Substitutions in a minibinder against a PTS EIIA type-1 domain-containing protein

The target was a PTS EIIA type-1 domain-containing protein from Actinomycetes, or possibly one domain of it.

Target sequence: MSIAVYAPVSGTVAALTTVPDPVFSAGIVGPGWAVDPFPGGLTVLSPCTGVVKKATPHAYIIVTPEGHNVLVHLGVDTVKLKGQGFLSLVGDGREISAGQPIAVWNTSVAQKAELSICTPVVCMGKMLPTRLSLQAEAKIEAGKPLFTID

Starting minibinder, 68 residues: MRTKKERKIFYFQILLEEAKKIYPGEEAIPILLGAHEVAIELDEELKGLSEEEIRKKLKEIVKEEKNN

In silico complex, binder last:
Amino acid sequence: MSIAVYAPVSGTVAALTTVPDPVFSAGIVGPGWAVDPFPGGLTVLSPCTGVVKKATPHAYIIVTPEGHNVLVHLGVDTVKLKGQGFLSLVGDGREISAGQPIAVWNTSVAQKAELSICTPVVCMGKMLPTRLSLQAEAKIEAGKPLFTID
Amino acid sequence: MRTKKERKIFYFQILLEEAKKIYPGEEAIPILLGAHEVAIELDEELKGLSEEEIRKKLKEIVKEEKNN
Repeated sequence: MSIAVYAPVSGTVAALTTVPDPVFSAGIVGPGWAVDPFPGGLTVLSPCTGVVKKATPHAYIIVTPEGHNVLVHLGVDTVKLKGQGFLSLVGDGREISAGQPIAVWNTSVAQKAELSICTPVVCMGKMLPTRLSLQAEAKIEAGKPLFTID
Repeated sequence: MRTKKERKIFYFQILLEEAKKIYPGEEAIPILLGAHEVAIELDEELKGLSEEEIRKKLKEIVKEEKNN
């Protein structure tokens, strides 16, 4: 049974191999896809229904009822910003629905610090096939289906 | 000599190994992201150490990350 994972931000869909972080681009965190967001003040949406397992300003892990750990990582190396530019709307243990706002993100802070705003969405810790729900390099709106986990 | 790219991968792999020894199943997952971020912050210190010393330091990071 396929599980849908939704885009957390609007932007251009990208393969993980294009993420400018070797841990994501080498696939060792897990399979998935990325979105290169349209820059600005973003409302970041949960990619799935589940429970927040870990929330930091720049990264969110949500566990689905099926046991998938879905990571949304806002930008690359953005931990260096010490939370600047991010406002978390949820914390650890919170039950959330797909498409629910989980963060507000002002991408200009990361961009002025010369950090990538590329946003990987990956299924941590399991080797599962994923299928993109649209064509690569397509534009996607936050909340629309990004890929499925089989 | 490892490049920074290679060191990021090496740290993640070691952290994964150590976290799985300490934490059952999926409890390792939230630890791993934070521990890797700490390892990256310490890259200048770590990159000058032997692999044995690096592994020892990364193991300690995994243990301390649970307390956060």

All structures and outcomes described here were computed predictions, and none was tested experimentally.

The first mutant, K8L in helix 1 of the binder, was disfavored by the calculation relative to the starting design. K8 had rested against target P22 and formed a salt bridge with target D77, whereas the leucine version could not be placed reliably on the target. Leucine keeps a nonpolar chain but has no charge, so the lost salt bridge was a likely cause. The starting design remained the current lead.

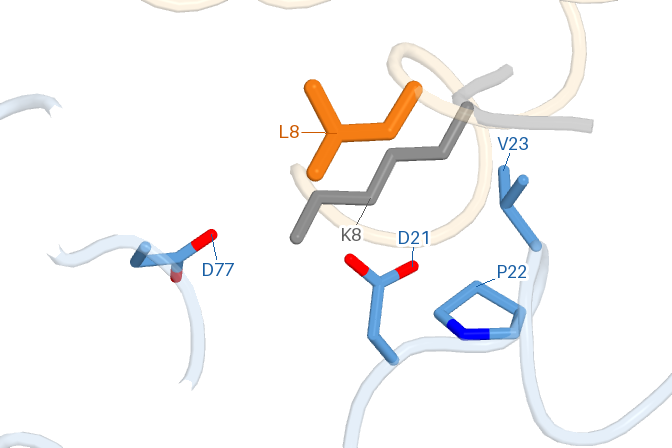
Binder K8L near target D21, P22, V23 and D77, with the old side chain in gray, the new one in orange and target residues in blue. Here and below, any dashes link polar atoms that lie close in one sampled model; some don't hold up in repeat predictions, and the text doesn't count them.

Pairing K5E in helix 1 with E37D in helix 2 made no appreciable difference. Binder E5 still touched target P22, and the shorter D37 kept the hydrogen bond to target H58 and the packing against target V79. Binder K4 gained a salt bridge with target D77, and binder I40 and I41's predecessor E41 met V79, but these additions brought no net benefit and the mutant was not kept.

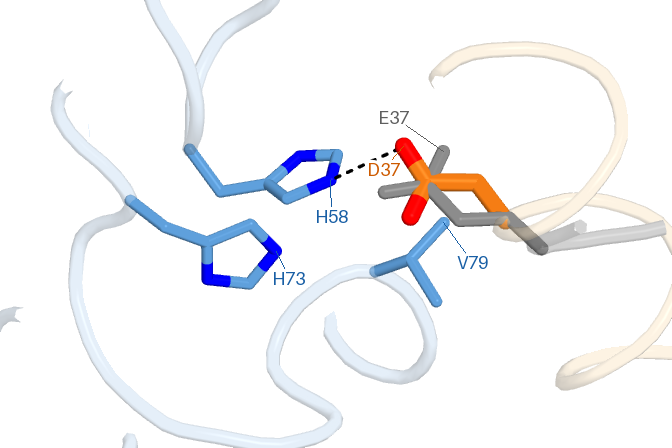
Binder E37D beside target H58, H73 and V79.

The combination of K5D, K8F, I9L and H36M was strongly disfavored. The three helix 1 residues had all contacted target P22, with I9 also reaching target I28, while H36 in helix 2 had lain against target V23. No dependable binding arrangement emerged. Removing the K8 charge may again have contributed, but the four effects could not be separated.

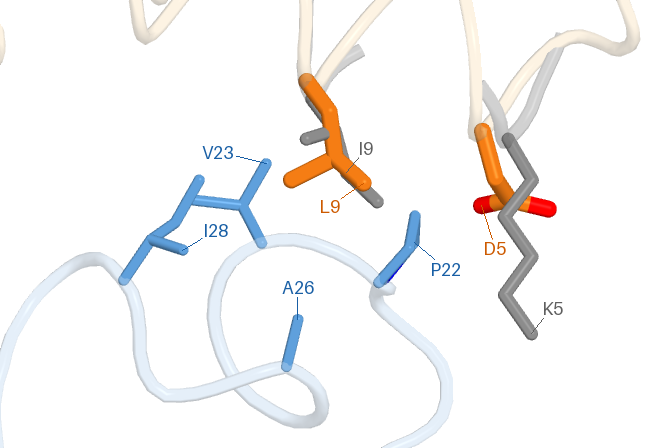
Binder I9L and K5D, overlaid on the earlier design's pose, with target P22, V23, A26 and I28.

The calculation was indifferent to I29T in helix 2, and the current lead was unchanged. Threonine packed against target N69 and M124 as isoleucine had. Both side chains branch at the beta carbon, which may have let the smaller, more polar residue occupy the site in a similar way.

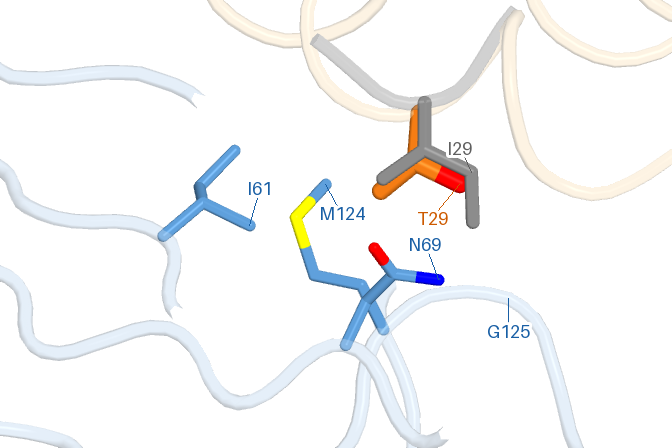
Binder I29T among target I61, N69, M124 and G125.

A mutant carrying K8L, I29L, L33D and E41M was disfavored by a wide margin, and its position on the target was uncertain. It removed the side chains behind two salt bridges, binder K8 to target D77 and binder E41 to target K82. It also put a charge where L33 in helix 2 had grazed target A59, L71 and H73, a largely nonpolar patch that probably suited aspartate poorly. Only K8L had been shown to be harmful alone.

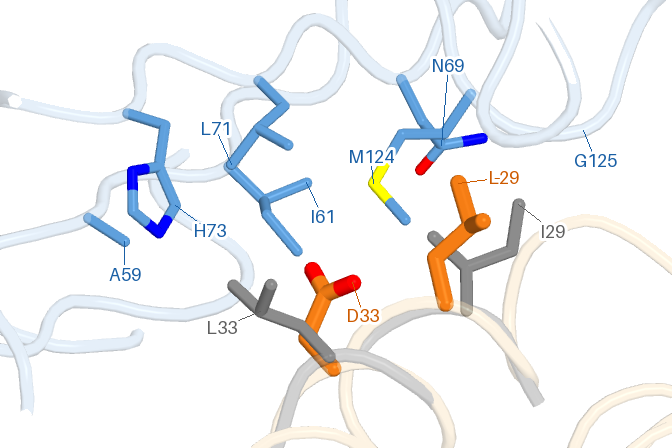
Binder L33D and I29L, overlaid on the earlier design's pose, with target A59, I61, N69, L71, H73 and M124.

K8N together with E26L was also strongly disfavored, and no well-defined complex was obtained. Neutral asparagine could not reproduce the salt bridge to target D77, and leucine in helix 2 lacked the polar group of E26, which had hydrogen-bonded to target N69. Either loss could have mattered.

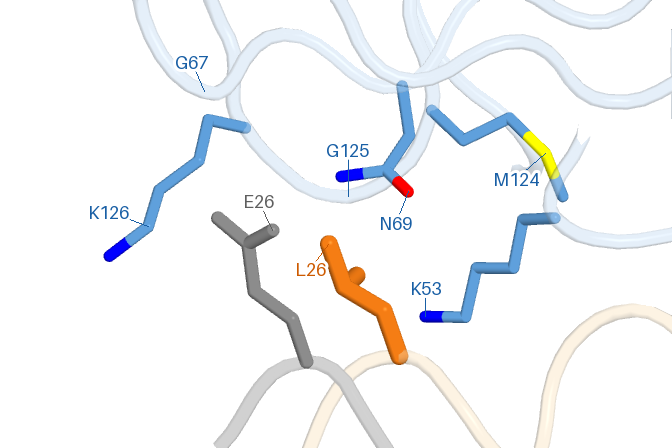
Binder E26L near target K53, N69, M124, G125 and K126.

When K5F, K8W, E26Q and N68Y were introduced together, the calculation heavily disfavored the result and gave no reliable placement. Aromatic rings at binder positions 5 and 8 could in principle stack on target P22, but tryptophan could not form the salt bridge with target D77. Glutamine neutralized the binder residue facing target N69, while the terminal binder N68 had made no lasting contact.

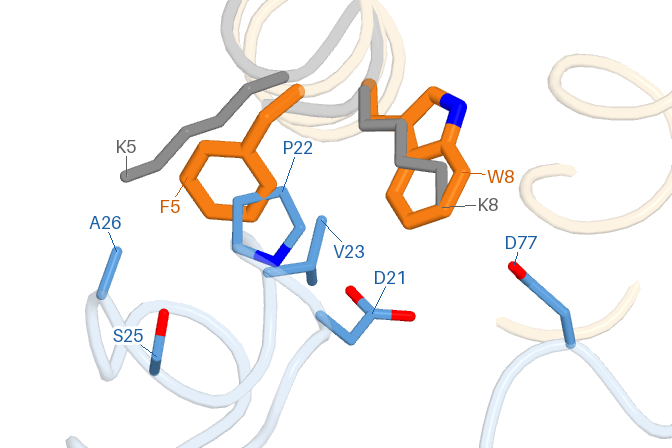
Binder K5F and K8W, overlaid on the earlier design's pose, with target D21, P22, V23 and D77.

The next mutant combined K20D in helix 1 with E37D and was strongly favored. Binder K20 had lacked a stable partner, whereas D20 formed a salt bridge with target K126. D37 preserved the contacts with target H58 and V79. Elsewhere, binder K4 paired with target D77, and binder I29 and L33 reached target I61 and K54, respectively, while binder H36 loosened from target V23. Because E37D had made little difference alongside K5E, the charge reversal at position 20 was the more plausible source of the gain, although it was not tested alone. This mutant became the current lead.

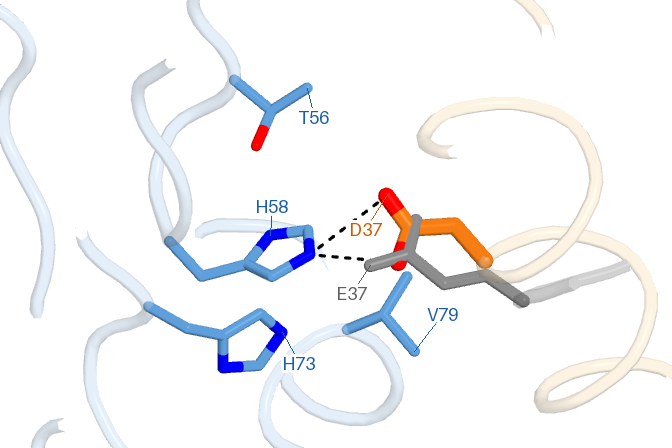
Binder E37D with target T56, H58, H73 and V79.

Adding K8E, F12Y and L32I to the current lead was sharply disfavored. Binder K8 had been bridging target D21 and D77, and glutamate placed a negative charge beside both, making repulsion a likely explanation. Binder Y12 retained the contacts of F12 with target V23, I28 and V29, while I32 lost a marginal contact with target M124. Packing also fell away between binder I9 and target I28 and between binder L33 and target K54 and A59, although binder H36 returned to V23.

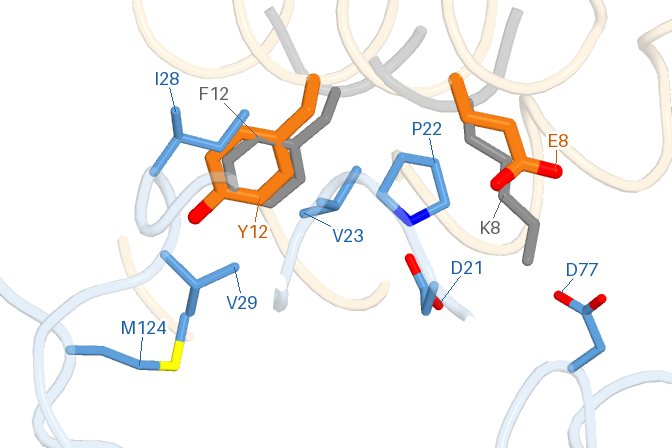
Binder K8E and F12Y with target D21, P22, V23, I28, V29 and D77.

I29L alone was favored by the calculation and was carried forward. Leucine maintained the packing against target N69, M124 and G125 and gave up that against target I61. The contacts did not explain the improvement, though leucine's greater preference for helices may have helped.

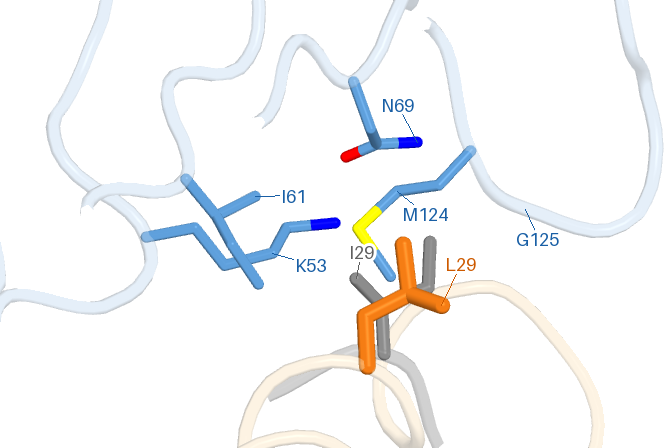
Binder I29L among target K53, I61, N69, M124 and G125.

At the same position, L29E was disfavored. Glutamate kept the packing partners of leucine and added a salt bridge to target K53 and a hydrogen bond to target N69, and binder E27 also engaged K53. However, binder E26 lost its hydrogen bonds to those same two residues. The new polar contacts thus appeared to displace existing ones, perhaps with the added cost of partly burying a charge.

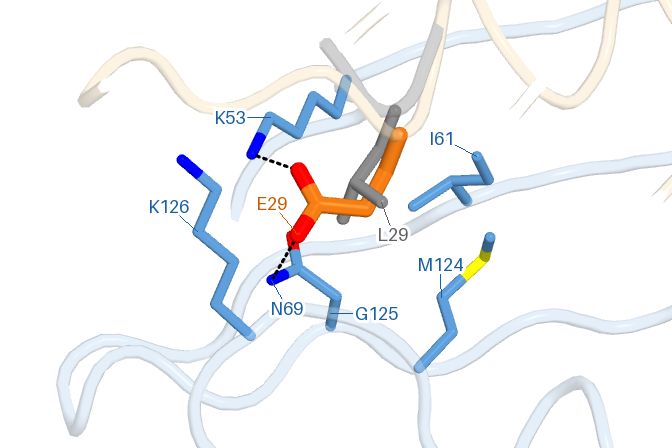
Binder L29E with target K53, I61, N69, M124, G125 and K126.

Two helix 1 substitutions, K5S and L16Q, were together neither favored nor disfavored and were not retained. Serine contacted target P22 as lysine had, and binder position 16 had no consistent partner before or after. Binder E26 gained contacts along target G125, K126 and M127, which may have offset the loss of the salt bridge between binder D20 and target K126.

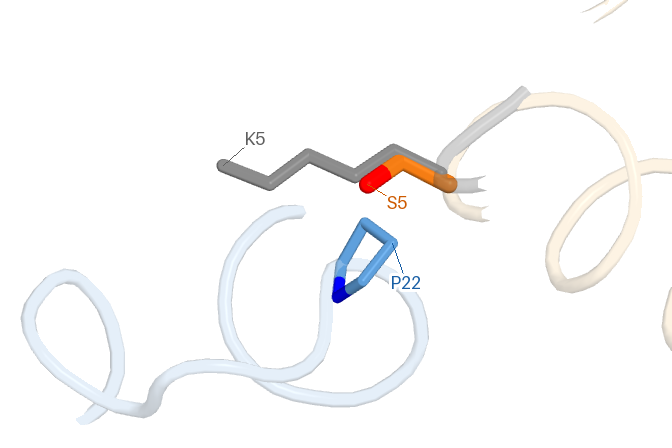
Binder K5S next to target P22.

H36Y in helix 2 came out about level with the current lead, which stayed in place. Histidine had only brushed target V23, whereas tyrosine packed against it and hydrogen-bonded to target D21. Meanwhile, binder D20, L29 and L33 lost their respective contacts with target K126, G125 and A59. The local gain seemed to be balanced by losses elsewhere.

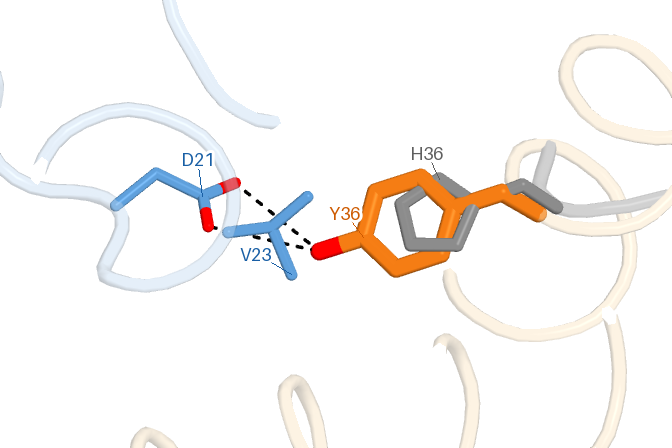
Binder H36Y beside target D21 and V23.

The mutant with K5R and L29G was disfavored by the calculation. Arginine preserved the contact with target P22, but glycine gave up the leucine packing and only skimmed target I61 and M124. Binder E26 again lost its hydrogen bonds to target K53 and N69, while binder E27 met target G125 and K126. Glycine was the likelier cause, since it both removes a side chain and tends to weaken helices.

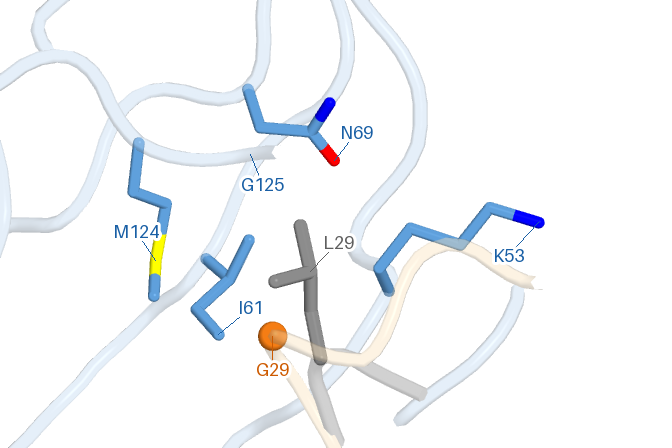
Binder L29G among target K53, I61, N69, M124 and G125.

I9V in helix 1, P24L in the following loop and E26D in helix 2 were jointly favored, and all three entered the current lead. D26 kept the backbone hydrogen bond to target K53 and the hydrogen bond to target N69. It also packed against target N69 and G125 and bonded to the backbone of target K126, while binder E27 gained a salt bridge with K53. Binder V9 still touched target P22 and I28, and L24 lost the faint contact of proline with K126. A closer fit of the shorter acid was a reasonable explanation, but no mutant isolated it.

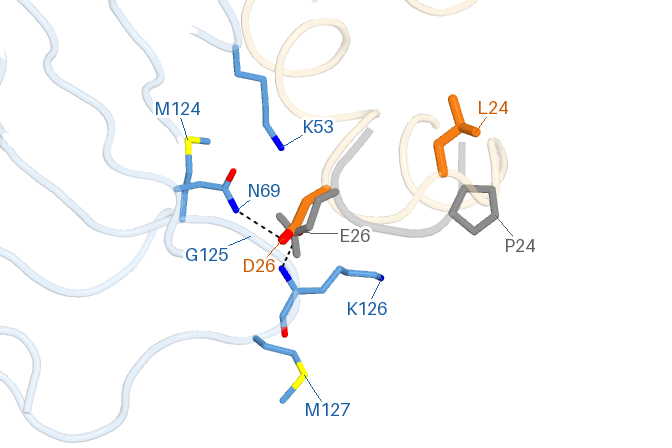
Binder E26D and P24L with target K53, N69, M124, G125, K126 and M127.

Tested by itself on this background, K5S was disfavored. Serine remained against target P22, and the only contact lost was the distant salt bridge between binder E27 and target K53. The local contacts offered no clear reason for the outcome.

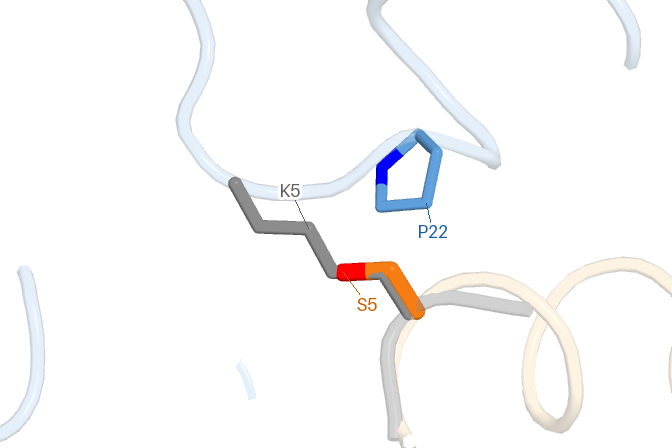
Binder K5S shown with target P22.

K5S was then combined with E27D, E41I and I61V, and the calculation favored this mutant, making it the current lead. Binder S5 stayed on target P22, and D27 made only slight contact with target K53 in place of a salt bridge. I41 in helix 2 kept the packing against target V79 but lost the salt bridge to target K82, while binder position 61 in helix 3 had no steady partner. A nonpolar neighbor may have suited V79, but the contacts did not establish why the set succeeded when K5S alone had not.

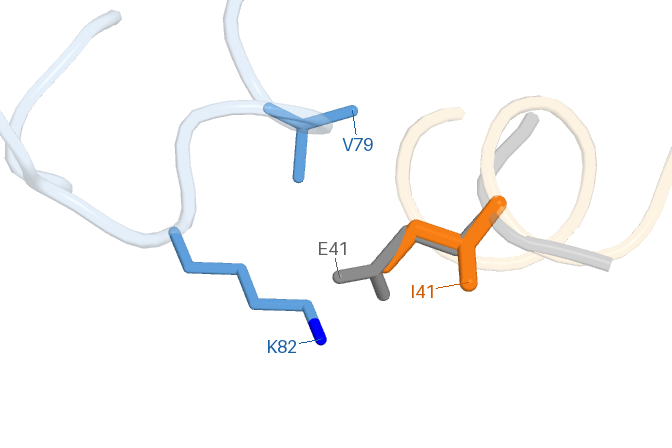
Binder E41I near target V79 and K82.

The single substitution L42D in helix 2 was strongly disfavored. L42 had made no persistent contact with the target, yet the mutant could not be docked with any certainty. The leucine may have supported the binder's own helical packing, which a charged aspartate would be expected to disturb.

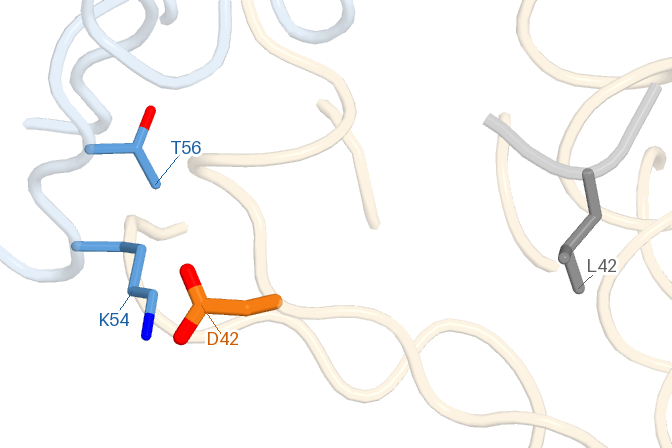
Binder L42D, overlaid on the earlier design's pose, with target K54 and T56.

A mutant bearing S5V, L29N and P30Q was heavily disfavored. Valine retained the contact with target P22. Binder N29 packed against target N69 and M124 and hydrogen-bonded to N69 and the backbone of target G125, but binder D26 lost its bond to the backbone of target K126. Binder Q30 touched target K54 without the contact that proline had made with K53. As with L29E, added polar bonds at position 29 came with a loss at position 26, although replacing the proline could also have been responsible.

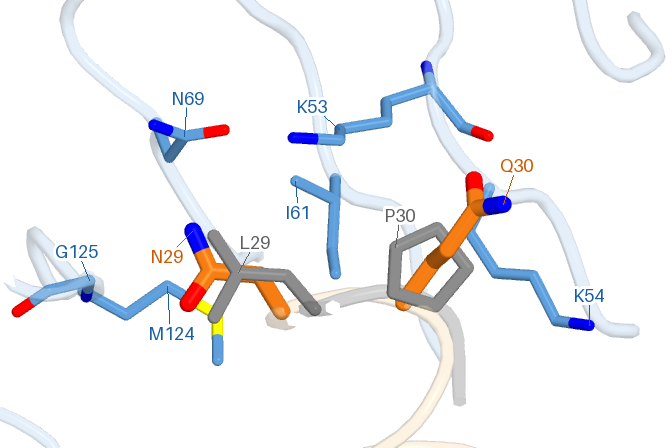
Binder L29N and P30Q with target K53, K54, I61, N69, M124 and G125.

The best design overall carried K5S, I9V, K20D, P24L, E26D, E27D, I29L, E37D, E41I and I61V. It was strongly favored over the starting design, and its interface was predicted with confidence.

Final sequence: MRTKSERKVFYFQILLEEADKIYLGDDALPILLGAHDVAIILDEELKGLSEEEIRKKLKEVVKEEKNN

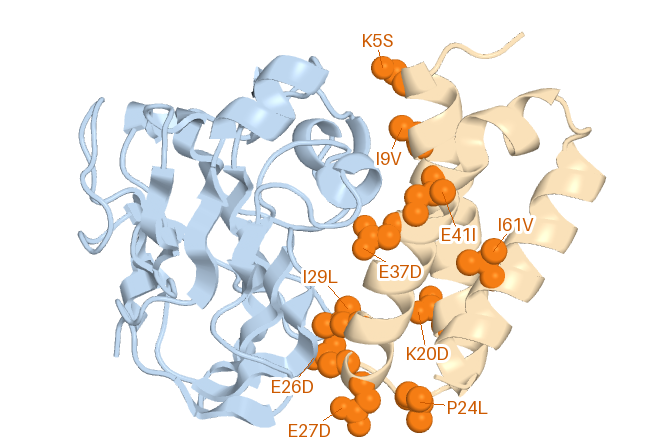
The whole final complex, with the target in pale blue, the binder in pale orange and side chains that differ from the start as orange spheres.

Taken together, the predictions favored a binder that set nonpolar packing between complementary charges. In helix 1, lysine at position 8 paired with target D21 and D77, supported by binder K4, and every mutant that replaced it was disfavored. An aliphatic residue at position 9 and phenylalanine at 12 covered target P22, V23, I28 and V29. Aspartate at 20 complemented target K126, whereas position 5 showed no consistent preference.

In helix 2, the favored design used aspartate at 26 to hydrogen-bond with target K53, N69 and K126, and leucine at 29 to pack against target N69, M124 and G125. Proline at 30 and leucine at 33 covered target K53, K54, A59 and I61. Aspartate at 37 bonded to target H58, and isoleucines at 40 and 41 lay against target V79. Of the retained substitutions, only I29L was shown to be favored on its own.

The predictions argued against a neutral or acidic residue at binder position 8, glutamate at 29 and aspartate at 42. Less directly, they also argued against glycine or asparagine at 29 and aspartate at 33. Extra polar contacts were no guarantee of better predicted binding, particularly when they came at the expense of the hydrogen bonds made by position 26.